# Stepwise mutations in an antibody Fv against ribosomal protein S30P

The target is SSU ribosomal protein S30P/sigma 54 modulation protein, from the Bacteroidota/Chlorobiota group.

Target sequence (residues carry no prefix): MNTSFTARHFEASKRLHNYSVEAVQKLTKFYDGILDCDIIVQPTQDHDEPQSAELTVKVKGDLLQASEKAATYEQALGKAIDNMTRQLRKYKDKRSK

Starting Fv (heavy chain H: and light chain L:, each numbered sequentially): VH: QVQLQESGPGLVKPSETLSLTCTVSGFSLTSYDVHWVRQAPGKGLEWLGVIWKDRGTYYNTPFTSRLTISVDTSKNQFSLKLSSVTAADTAVYYCARSQKSYFDHWGQGTLVTVSS VL: EIVLTQSPDFQSVTPKEKVTITCRASQSVEELLHWYQQKPDQSPKLLIKHIDELQSGIPSRFSGSGSGTDFTLTINSLEAEDAATYYCQQGDGLPFTFGQGTKLEIK

Predicted complex (target, then binder):
Amino acid sequence: MNTSFTARHFEASKRLHNYSVEAVQKLTKFYDGILDCDIIVQPTQDHDEPQSAELTVKVKGDLLQASEKAATYEQALGKAIDNMTRQLRKYKDKRSK
Amino acid sequence: QVQLQESGPGLVKPSETLSLTCTVSGFSLTSYDVHWVRQAPGKGLEWLGVIWKDRGTYYNTPFTSRLTISVDTSKNQFSLKLSSVTAADTAVYYCARSQKSYFDHWGQGTLVTVSS
Amino acid sequence: EIVLTQSPDFQSVTPKEKVTITCRASQSVEELLHWYQQKPDQSPKLLIKHIDELQSGIPSRFSGSGSGTDFTLTINSLEAEDAATYYCQQGDGLPFTFGQGTKLEIK
């Protein structure tokens, strides 16, 4: 699984970068056919949920996206991973014929 | 040579709008984020806001209702408008360019006095 | 908002002496802590980025250290030209914030 990390509108710390890339590796346990996983993190204008994470996951014949907001980037990414896991289960069910 | 230069009126009346322009050279406003920072006489630095290279903006909390930052890439300029000014808005105003999270180039600053 | 508290607010220093200025953040700013020098009637000038990375053209007598919430700017062997106000700035969260400044004067 090829992984990319992008921080928009801010500089991500080394810790956040490394945490984010490591955290999305969980997705391979749910489906081993993931080609690419692109991580985008950025601040929001939402005072209560000021940090967002977006996952774009490429699989054969499809592009899946999940976007979540939270108080921290780590929490937003965790929510996005949970969302993506649900989408991958649906994708797998379709392909199981 | 990267340069930023502030311009605008030095005196603004209370309740009116402060309007400043920063003219840049040596870089493109489509490639860098640019900011406004101010400093009241004898005081520290106060970050006002940013316009990102993708044209999005973020304003410091006290200024969200009064501040507008805009860009004109064809003129190599970005601007500040601060409405409903008071004596508390008297300051030296700086424009600055950031590299991700730090300011690597600053304008010389322009003093704006709010007085009747 | 992330509050940066510098210490001391003011210091009168003899040339050639070592100067230490501290900056404490109200929460971790990771490595995204930067230092500026502002001489009288001048704009700020970047000295150090990412805690300890000296900006090009800055004398090696300047150094930075620290991590997370506690940071230090050190001037080893103060020169007369170093009389200025020094600011720390965090770039970890919006809004960006500065410390209140530390003014150095020459005795």

Every structure and outcome here reflects a computational prediction of the interface, and none comes from an experiment.

## Step 1: H:S101R + L:H50A

H:S101R + L:H50A is predicted to destabilize the complex severely. In the starting design, H:S101 in CDR-H3 and L:H50 in CDR-L2 both hydrogen bond to the target's loop residue E11 and pack against it. Arginine might seem a natural partner for a glutamate, but it probably needs more room than serine leaves, while alanine removes a polar partner. The variant cannot be placed reliably on the target, so this remains an inference. The starting Fv stays as the working design.

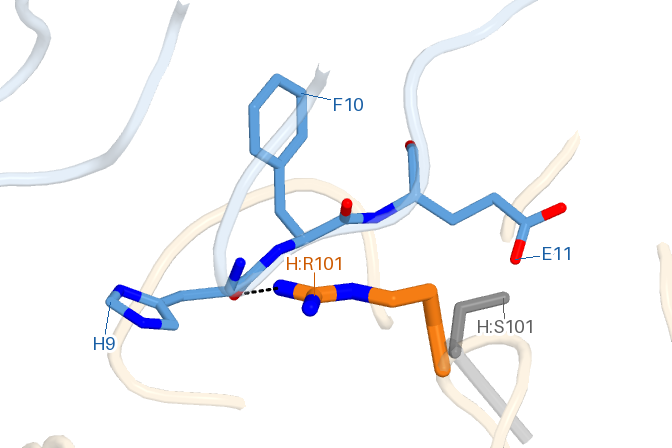
H:S101R beside target H9, F10 and E11, with the old side chain in gray, the new one in orange and the target residues in blue. Each close-up shows one of several predicted models, with close polar atoms joined by dashes; a bond that most other predictions lack is treated as absent in the text.

## Step 2: L:G93D + L:F96Y

L:G93D + L:F96Y scores above the working design and replaces it. Neither CDR-L3 position has a steady target contact beforehand. Afterwards L:D93 still has none, and L:Y96 only grazes F10. Elsewhere, H:T57 loses its backbone hydrogen bond to Q45 and L:L94 its packing against P43, so the contacts do not explain the gain.

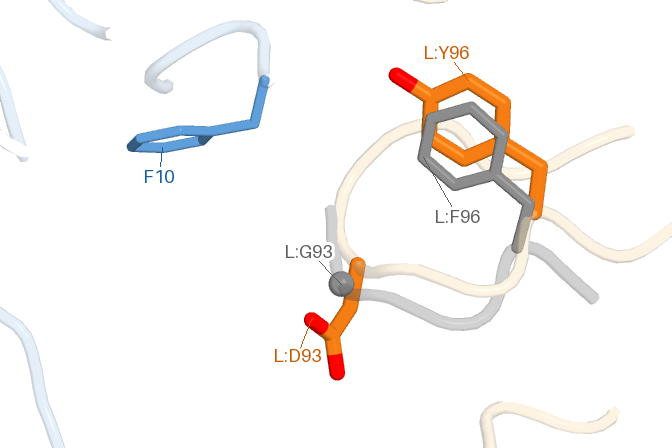
L:F96Y and L:G93D, shown with target F10.

## Step 3: H:W52Y + L:E31D

The predicted effect of H:W52Y + L:E31D is strongly negative. In CDR-H2, H:W52 lies against target H9, and tyrosine keeps that contact while adding a hydrogen bond to the H9 backbone. In CDR-L1, L:E31 packs against S13 and K14 and hydrogen bonds to the K14 backbone, whereas aspartate retains only the K14 packing. A side chain shorter by one methylene plausibly cannot reach that backbone, although the smaller ring at H:52 may also cost something.

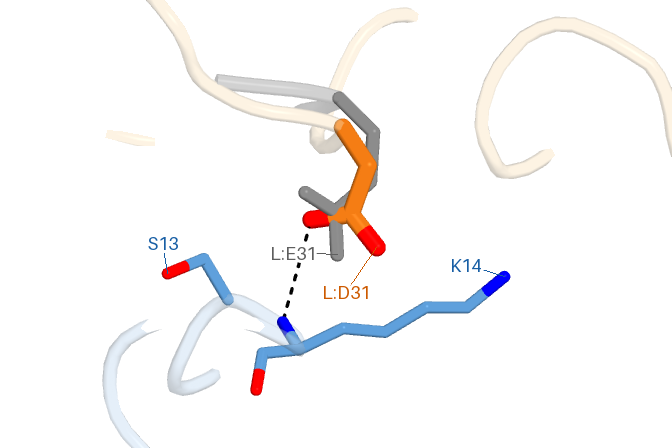
L:E31D next to target S13 and K14.

## Step 4: L:E30Q + L:G91H

With L:E30Q + L:G91H, the Fv scores far below the working design. L:E30 in CDR-L1 rests against S13 and forms a salt bridge with R15 on a target helix, while L:G91 in CDR-L3 just brushes E11. Glutamine gives up the charge needed for the salt bridge, and histidine may crowd the space around E11. No dependable pose emerges to show which matters more.

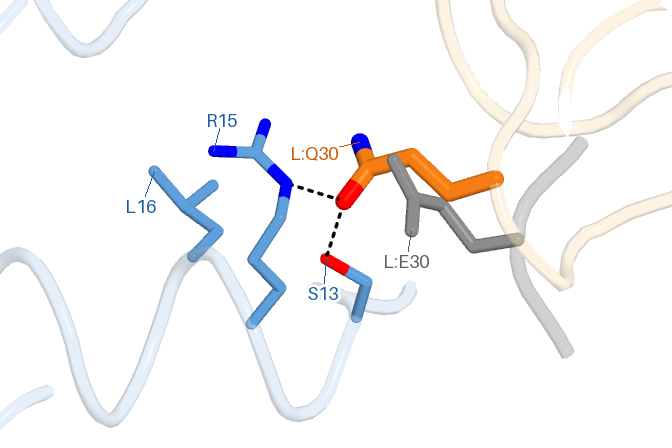
L:E30Q with target S13, R15 and L16.

## Step 5: L:E31Q + L:H50R

L:E31Q + L:H50R has a large negative predicted effect. The mutations alter both the L:E31 side chain that bonds to the K14 backbone and the L:H50 ring that bonds to E11. A neutral amide may be a poorer partner for that backbone, and arginine may be too long to stand in for histidine despite its suitable charge. The variant's placement is too uncertain to read new contacts from it.

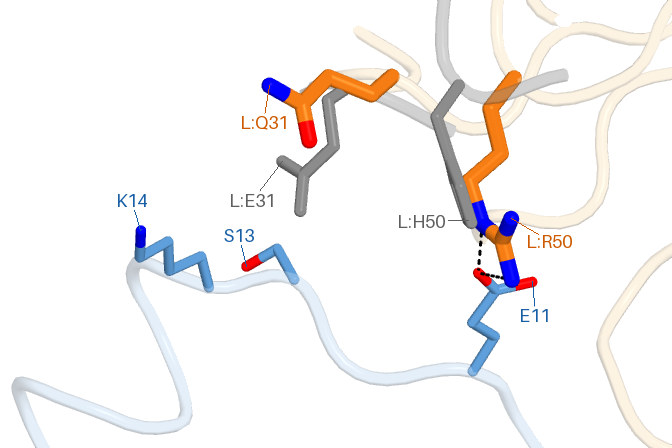
L:H50R and L:E31Q near target E11, S13 and K14.

## Step 6: L:D92H + L:D93E

L:D92H + L:D93E is predicted to stabilize the complex, and both mutations are carried forward. Neither CDR-L3 position holds a steady contact with the target, before or after. The differences appear in neighbouring CDR-L1, where L:E30 gains a hydrogen bond to S13 and L:L32 stops packing against that serine. The benefit may therefore be indirect, through loop shape or reduced negative charge, and it cannot be assigned to either mutation alone.

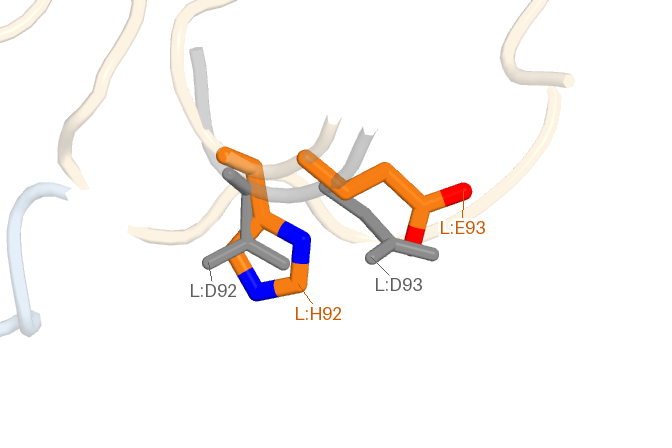
L:D92H and L:D93E, with no target residue near enough to be drawn.

## Step 7: H:S101Y + L:H50A

H:S101Y + L:H50A scores far below the updated working design. By now H:S101 hydrogen bonds to E11 through its backbone as well as its side chain. Tyrosine spreads across H9, F10 and E11 and bonds to the F10 backbone, but the hydrogen bonds to E11 are gone, including that of L:H50, whose replacement makes no steady contact.

The Fv shifts, gaining a hydrogen bond from H:W52 to H9 and contacts from H:Y58 and H:Y59 to Q45, while H:K100 lets go of E11 and L:E30 of S13. The new contacts appear to be poor compensation for the polar grip on E11.

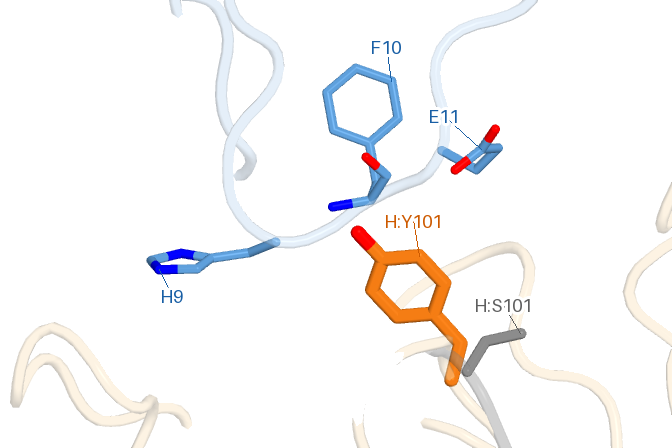
H:S101Y with target H9, F10 and E11, the old binder superimposed on the new pose.

## Step 8: H:K100Q + H:S101R

For H:K100Q + H:S101R, the predicted effect is sharply negative. These CDR-H3 neighbours both pack against E11 in the working design, with the serine also supplying hydrogen bonds. The mutations effectively move a positive charge along by one residue, and no convincing binding mode results. This suggests that side-chain fit around E11 matters beyond the loop's net charge.

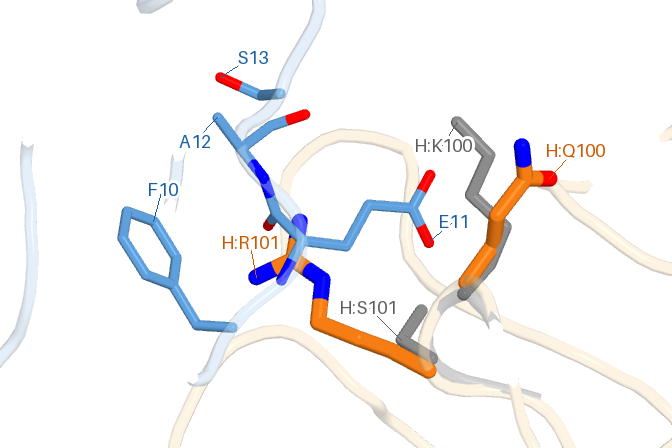
H:S101R and H:K100Q with target F10, E11, A12 and S13, the variant overlaid on the earlier design's pose.

## Step 9: H:D54L + L:E31F

H:D54L + L:E31F is predicted to destabilize the complex greatly. H:D54 in CDR-H2 packs against H9 and hydrogen bonds to it, while L:E31 touches S13 and bonds to the K14 backbone. Neither hydrophobic replacement can make those side-chain bonds, and phenylalanine seems ill suited to so polar a patch. The variant has no trustworthy pose against which to check that reading.

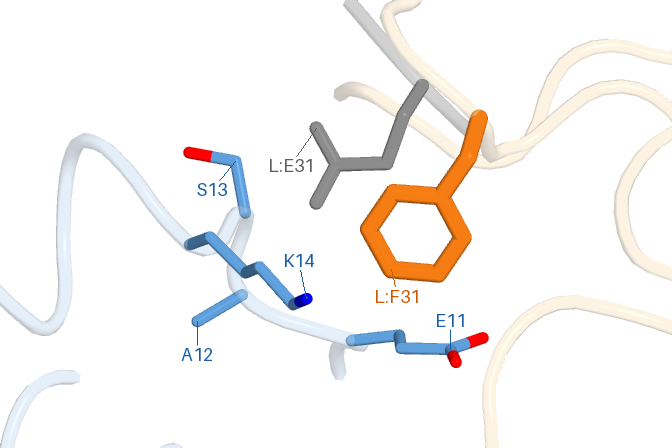
L:E31F alongside target E11, A12, S13 and K14.

## Step 10: L:L32V + L:L94W

The variant carrying L:L32V + L:L94W scores far below the working design. L:L32 in CDR-L1 packs against E11, which the shorter valine scarcely reaches. In CDR-L3, L:L94 only skims H9, whereas tryptophan packs against H9 and P43 and bonds to the H9 backbone.

The pose moves, bringing H:T57 and H:Y58 onto Q45, but H:S101 loses its backbone bond to E11, and L:E30 and L:E31 no longer pack against S13. As in step 7, gains at the edge seem to come at the expense of the centre.

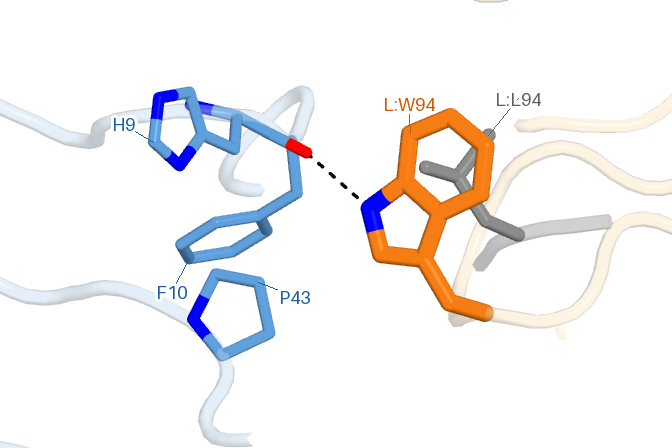
L:L94W with target H9, F10 and P43.

## Step 11: H:K100E + L:L32K

A strongly negative effect is predicted for H:K100E + L:L32K. Both original side chains pack against E11. Glutamate at H:100 would put like charges together, and lysine at L:32 replaces a branched hydrophobic surface with a flexible, charged one. Either could disturb the site, but the variant is not positioned reliably enough to tell.

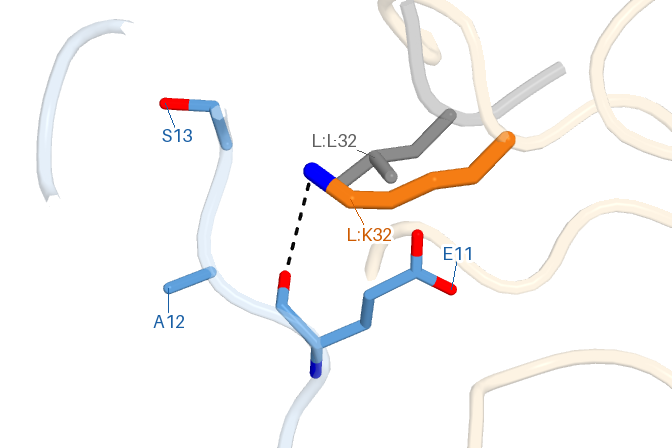
L:L32K near target E11, A12 and S13.

## Step 12: H:D54G + L:E30D

H:D54G + L:E30D scores about level with the working design and is not carried forward. Glycine gives up the hydrogen bond and packing between H:D54 and H9. Aspartate at L:30 keeps the S13 contacts and the R15 salt bridge, and adds packing against R15.

As the pose shifts, H:W52 bonds to the H9 backbone and packs against P43, and H:T57 regains its backbone bond to Q45. Gains and losses may be cancelling. In this combination, at least, the H:D54 side chain is dispensable.

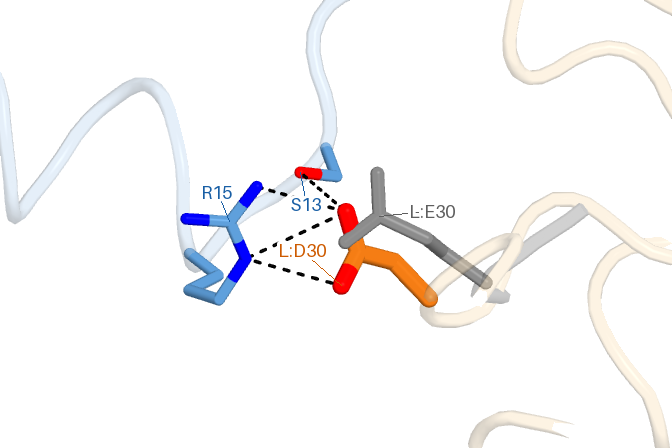
L:E30D beside target S13 and R15.

## Step 13: H:S101R + L:E30Y

Together, H:S101R + L:E30Y are predicted to destabilize the complex severely. The small serine that bonds to E11 and the acid that engages S13 and R15 both give way to bulky residues. Crowding at E11 and loss of the salt bridge are reasonable explanations, though the prediction settles on no clear arrangement of the partners.

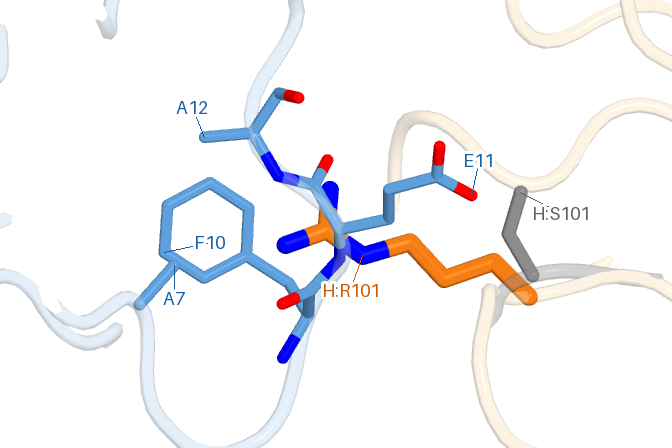
H:S101R with target A7, F10, E11 and A12, the variant overlaid on the earlier design's pose.

## Step 14: H:S101K + L:H50M

The predicted effect of H:S101K + L:H50M is large and negative. The hydroxyl and imidazole that hydrogen bond to E11 are both removed, and the new contacts cannot be modelled with confidence. Lysine offers a complementary charge, but probably at the wrong distance, and methionine cannot reproduce the histidine's bond. Arginine, tyrosine and lysine at H:101 have all fared badly, although always alongside a second mutation.

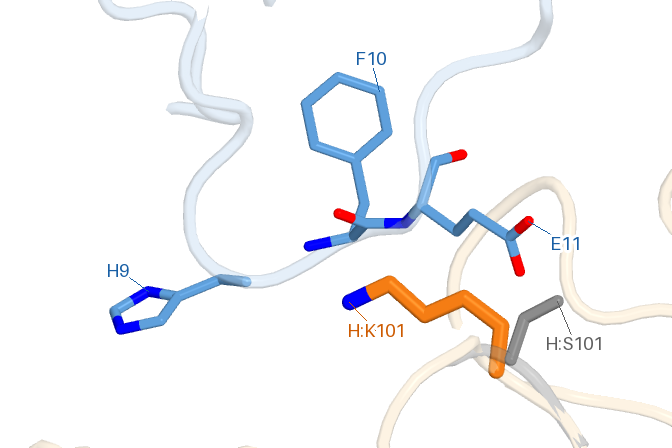
H:S101K with target H9, F10 and E11, the variant superimposed on the earlier design's pose.

## Step 15: H:D54S + L:E30S

H:D54S + L:E30S scores far below the working design. Serine at H:54 still hydrogen bonds to H9 but no longer packs against it. Serine at L:30 loses the R15 salt bridge and keeps only a glancing contact with S13. In the shifted pose, H:W52 gains a bond to the H9 backbone and L:L32 packs against S13. Since even glycine is tolerated at H:54 in step 12, where L:30 stays acidic, the lost charge at L:30 is the likelier cause.

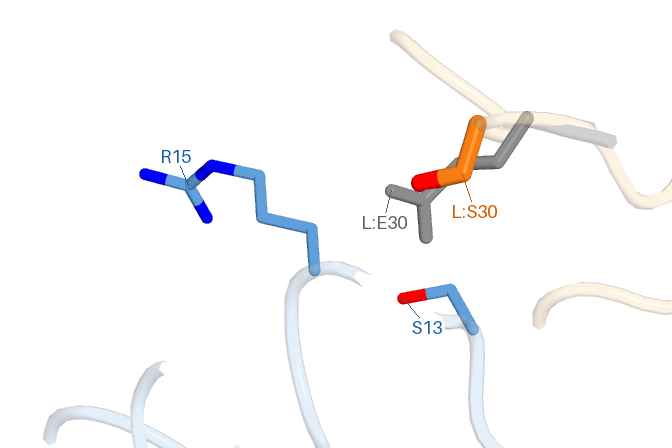
L:E30S next to target S13 and R15.

## Step 16: L:E30D + L:H92N

L:E30D + L:H92N has a positive predicted effect and becomes the working design. As in step 12, aspartate preserves the S13 contacts and the salt bridge while adding packing against R15. L:N92 lightly touches F10 and S13, where histidine had no steady contact.

H:W52 again gains the H9 backbone bond and P43 packing, and H:T57 the backbone bond to Q45, this time with H:D54 still engaging H9. The recurrence suggests that the shorter acid lets the Fv seat more favorably, but L:E30D is never tested alone and L:N92 may contribute.

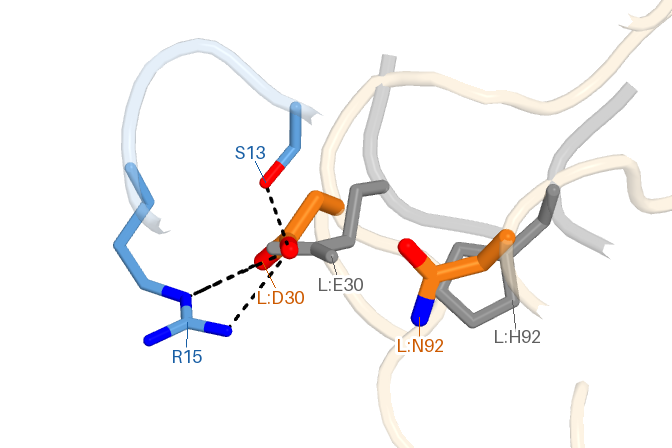
L:E30D and L:H92N with target S13 and R15.

## The resulting design: L:E30D + L:D92N + L:G93E + L:F96Y

The best design overall comes from step 16, building on steps 2 and 6, and it scores far above the starting Fv. Its heavy chain is unchanged, and its interface is predicted with confidence.

Final sequence: VH: QVQLQESGPGLVKPSETLSLTCTVSGFSLTSYDVHWVRQAPGKGLEWLGVIWKDRGTYYNTPFTSRLTISVDTSKNQFSLKLSSVTAADTAVYYCARSQKSYFDHWGQGTLVTVSS VL: EIVLTQSPDFQSVTPKEKVTITCRASQSVDELLHWYQQKPDQSPKLLIKHIDELQSGIPSRFSGSGSGTDFTLTINSLEAEDAATYYCQQGNELPYTFGQGTKLEIK

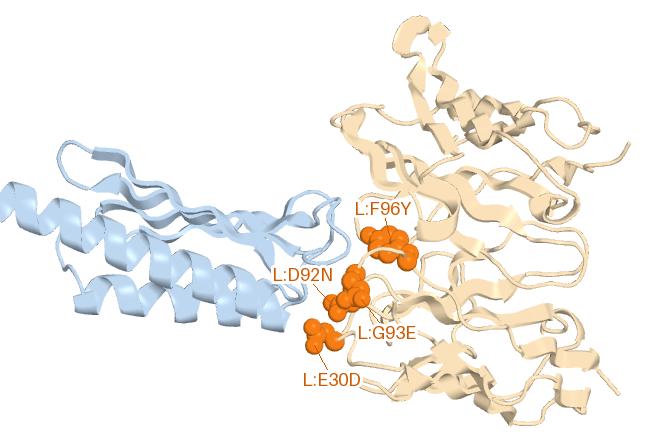
The whole final complex, with the target in pale blue, the binder in pale orange and the side chains that differ from the start as orange spheres.

## What this target wants from a binder

The predictions favor a binder that follows the target from H9 to R15, centred on E11. Around that glutamate they favor a small hydrogen-bonding serine at H:101 and a histidine at L:50, with H:K100 and L:L32 providing packing. At the adjoining helix they favor acids of different lengths: aspartate at L:30 for S13 and R15, and glutamate at L:31 to reach the K14 backbone.

On the other flank, the modelled interface uses the broad ring of H:W52 against H9 and P43, the leucine at L:94 against P43, and a backbone hydrogen bond from H:T57 to Q45. H:D54 adds a polar contact with H9 but appears more negotiable. Every improvement includes a mutation among L:92, L:93 and L:96, so these CDR-L3 positions look like useful places to vary despite scarcely meeting the target.

Because the mutations come in pairs, each single-position preference is an inference. With that caution, the predictions favor keeping bulk away from H:101, L:91 and L:94, retaining the charges at L:30 and L:31, and avoiding new long, basic side chains around E11. They also disfavor extra peripheral contacts that come at the cost of hydrogen bonds to E11.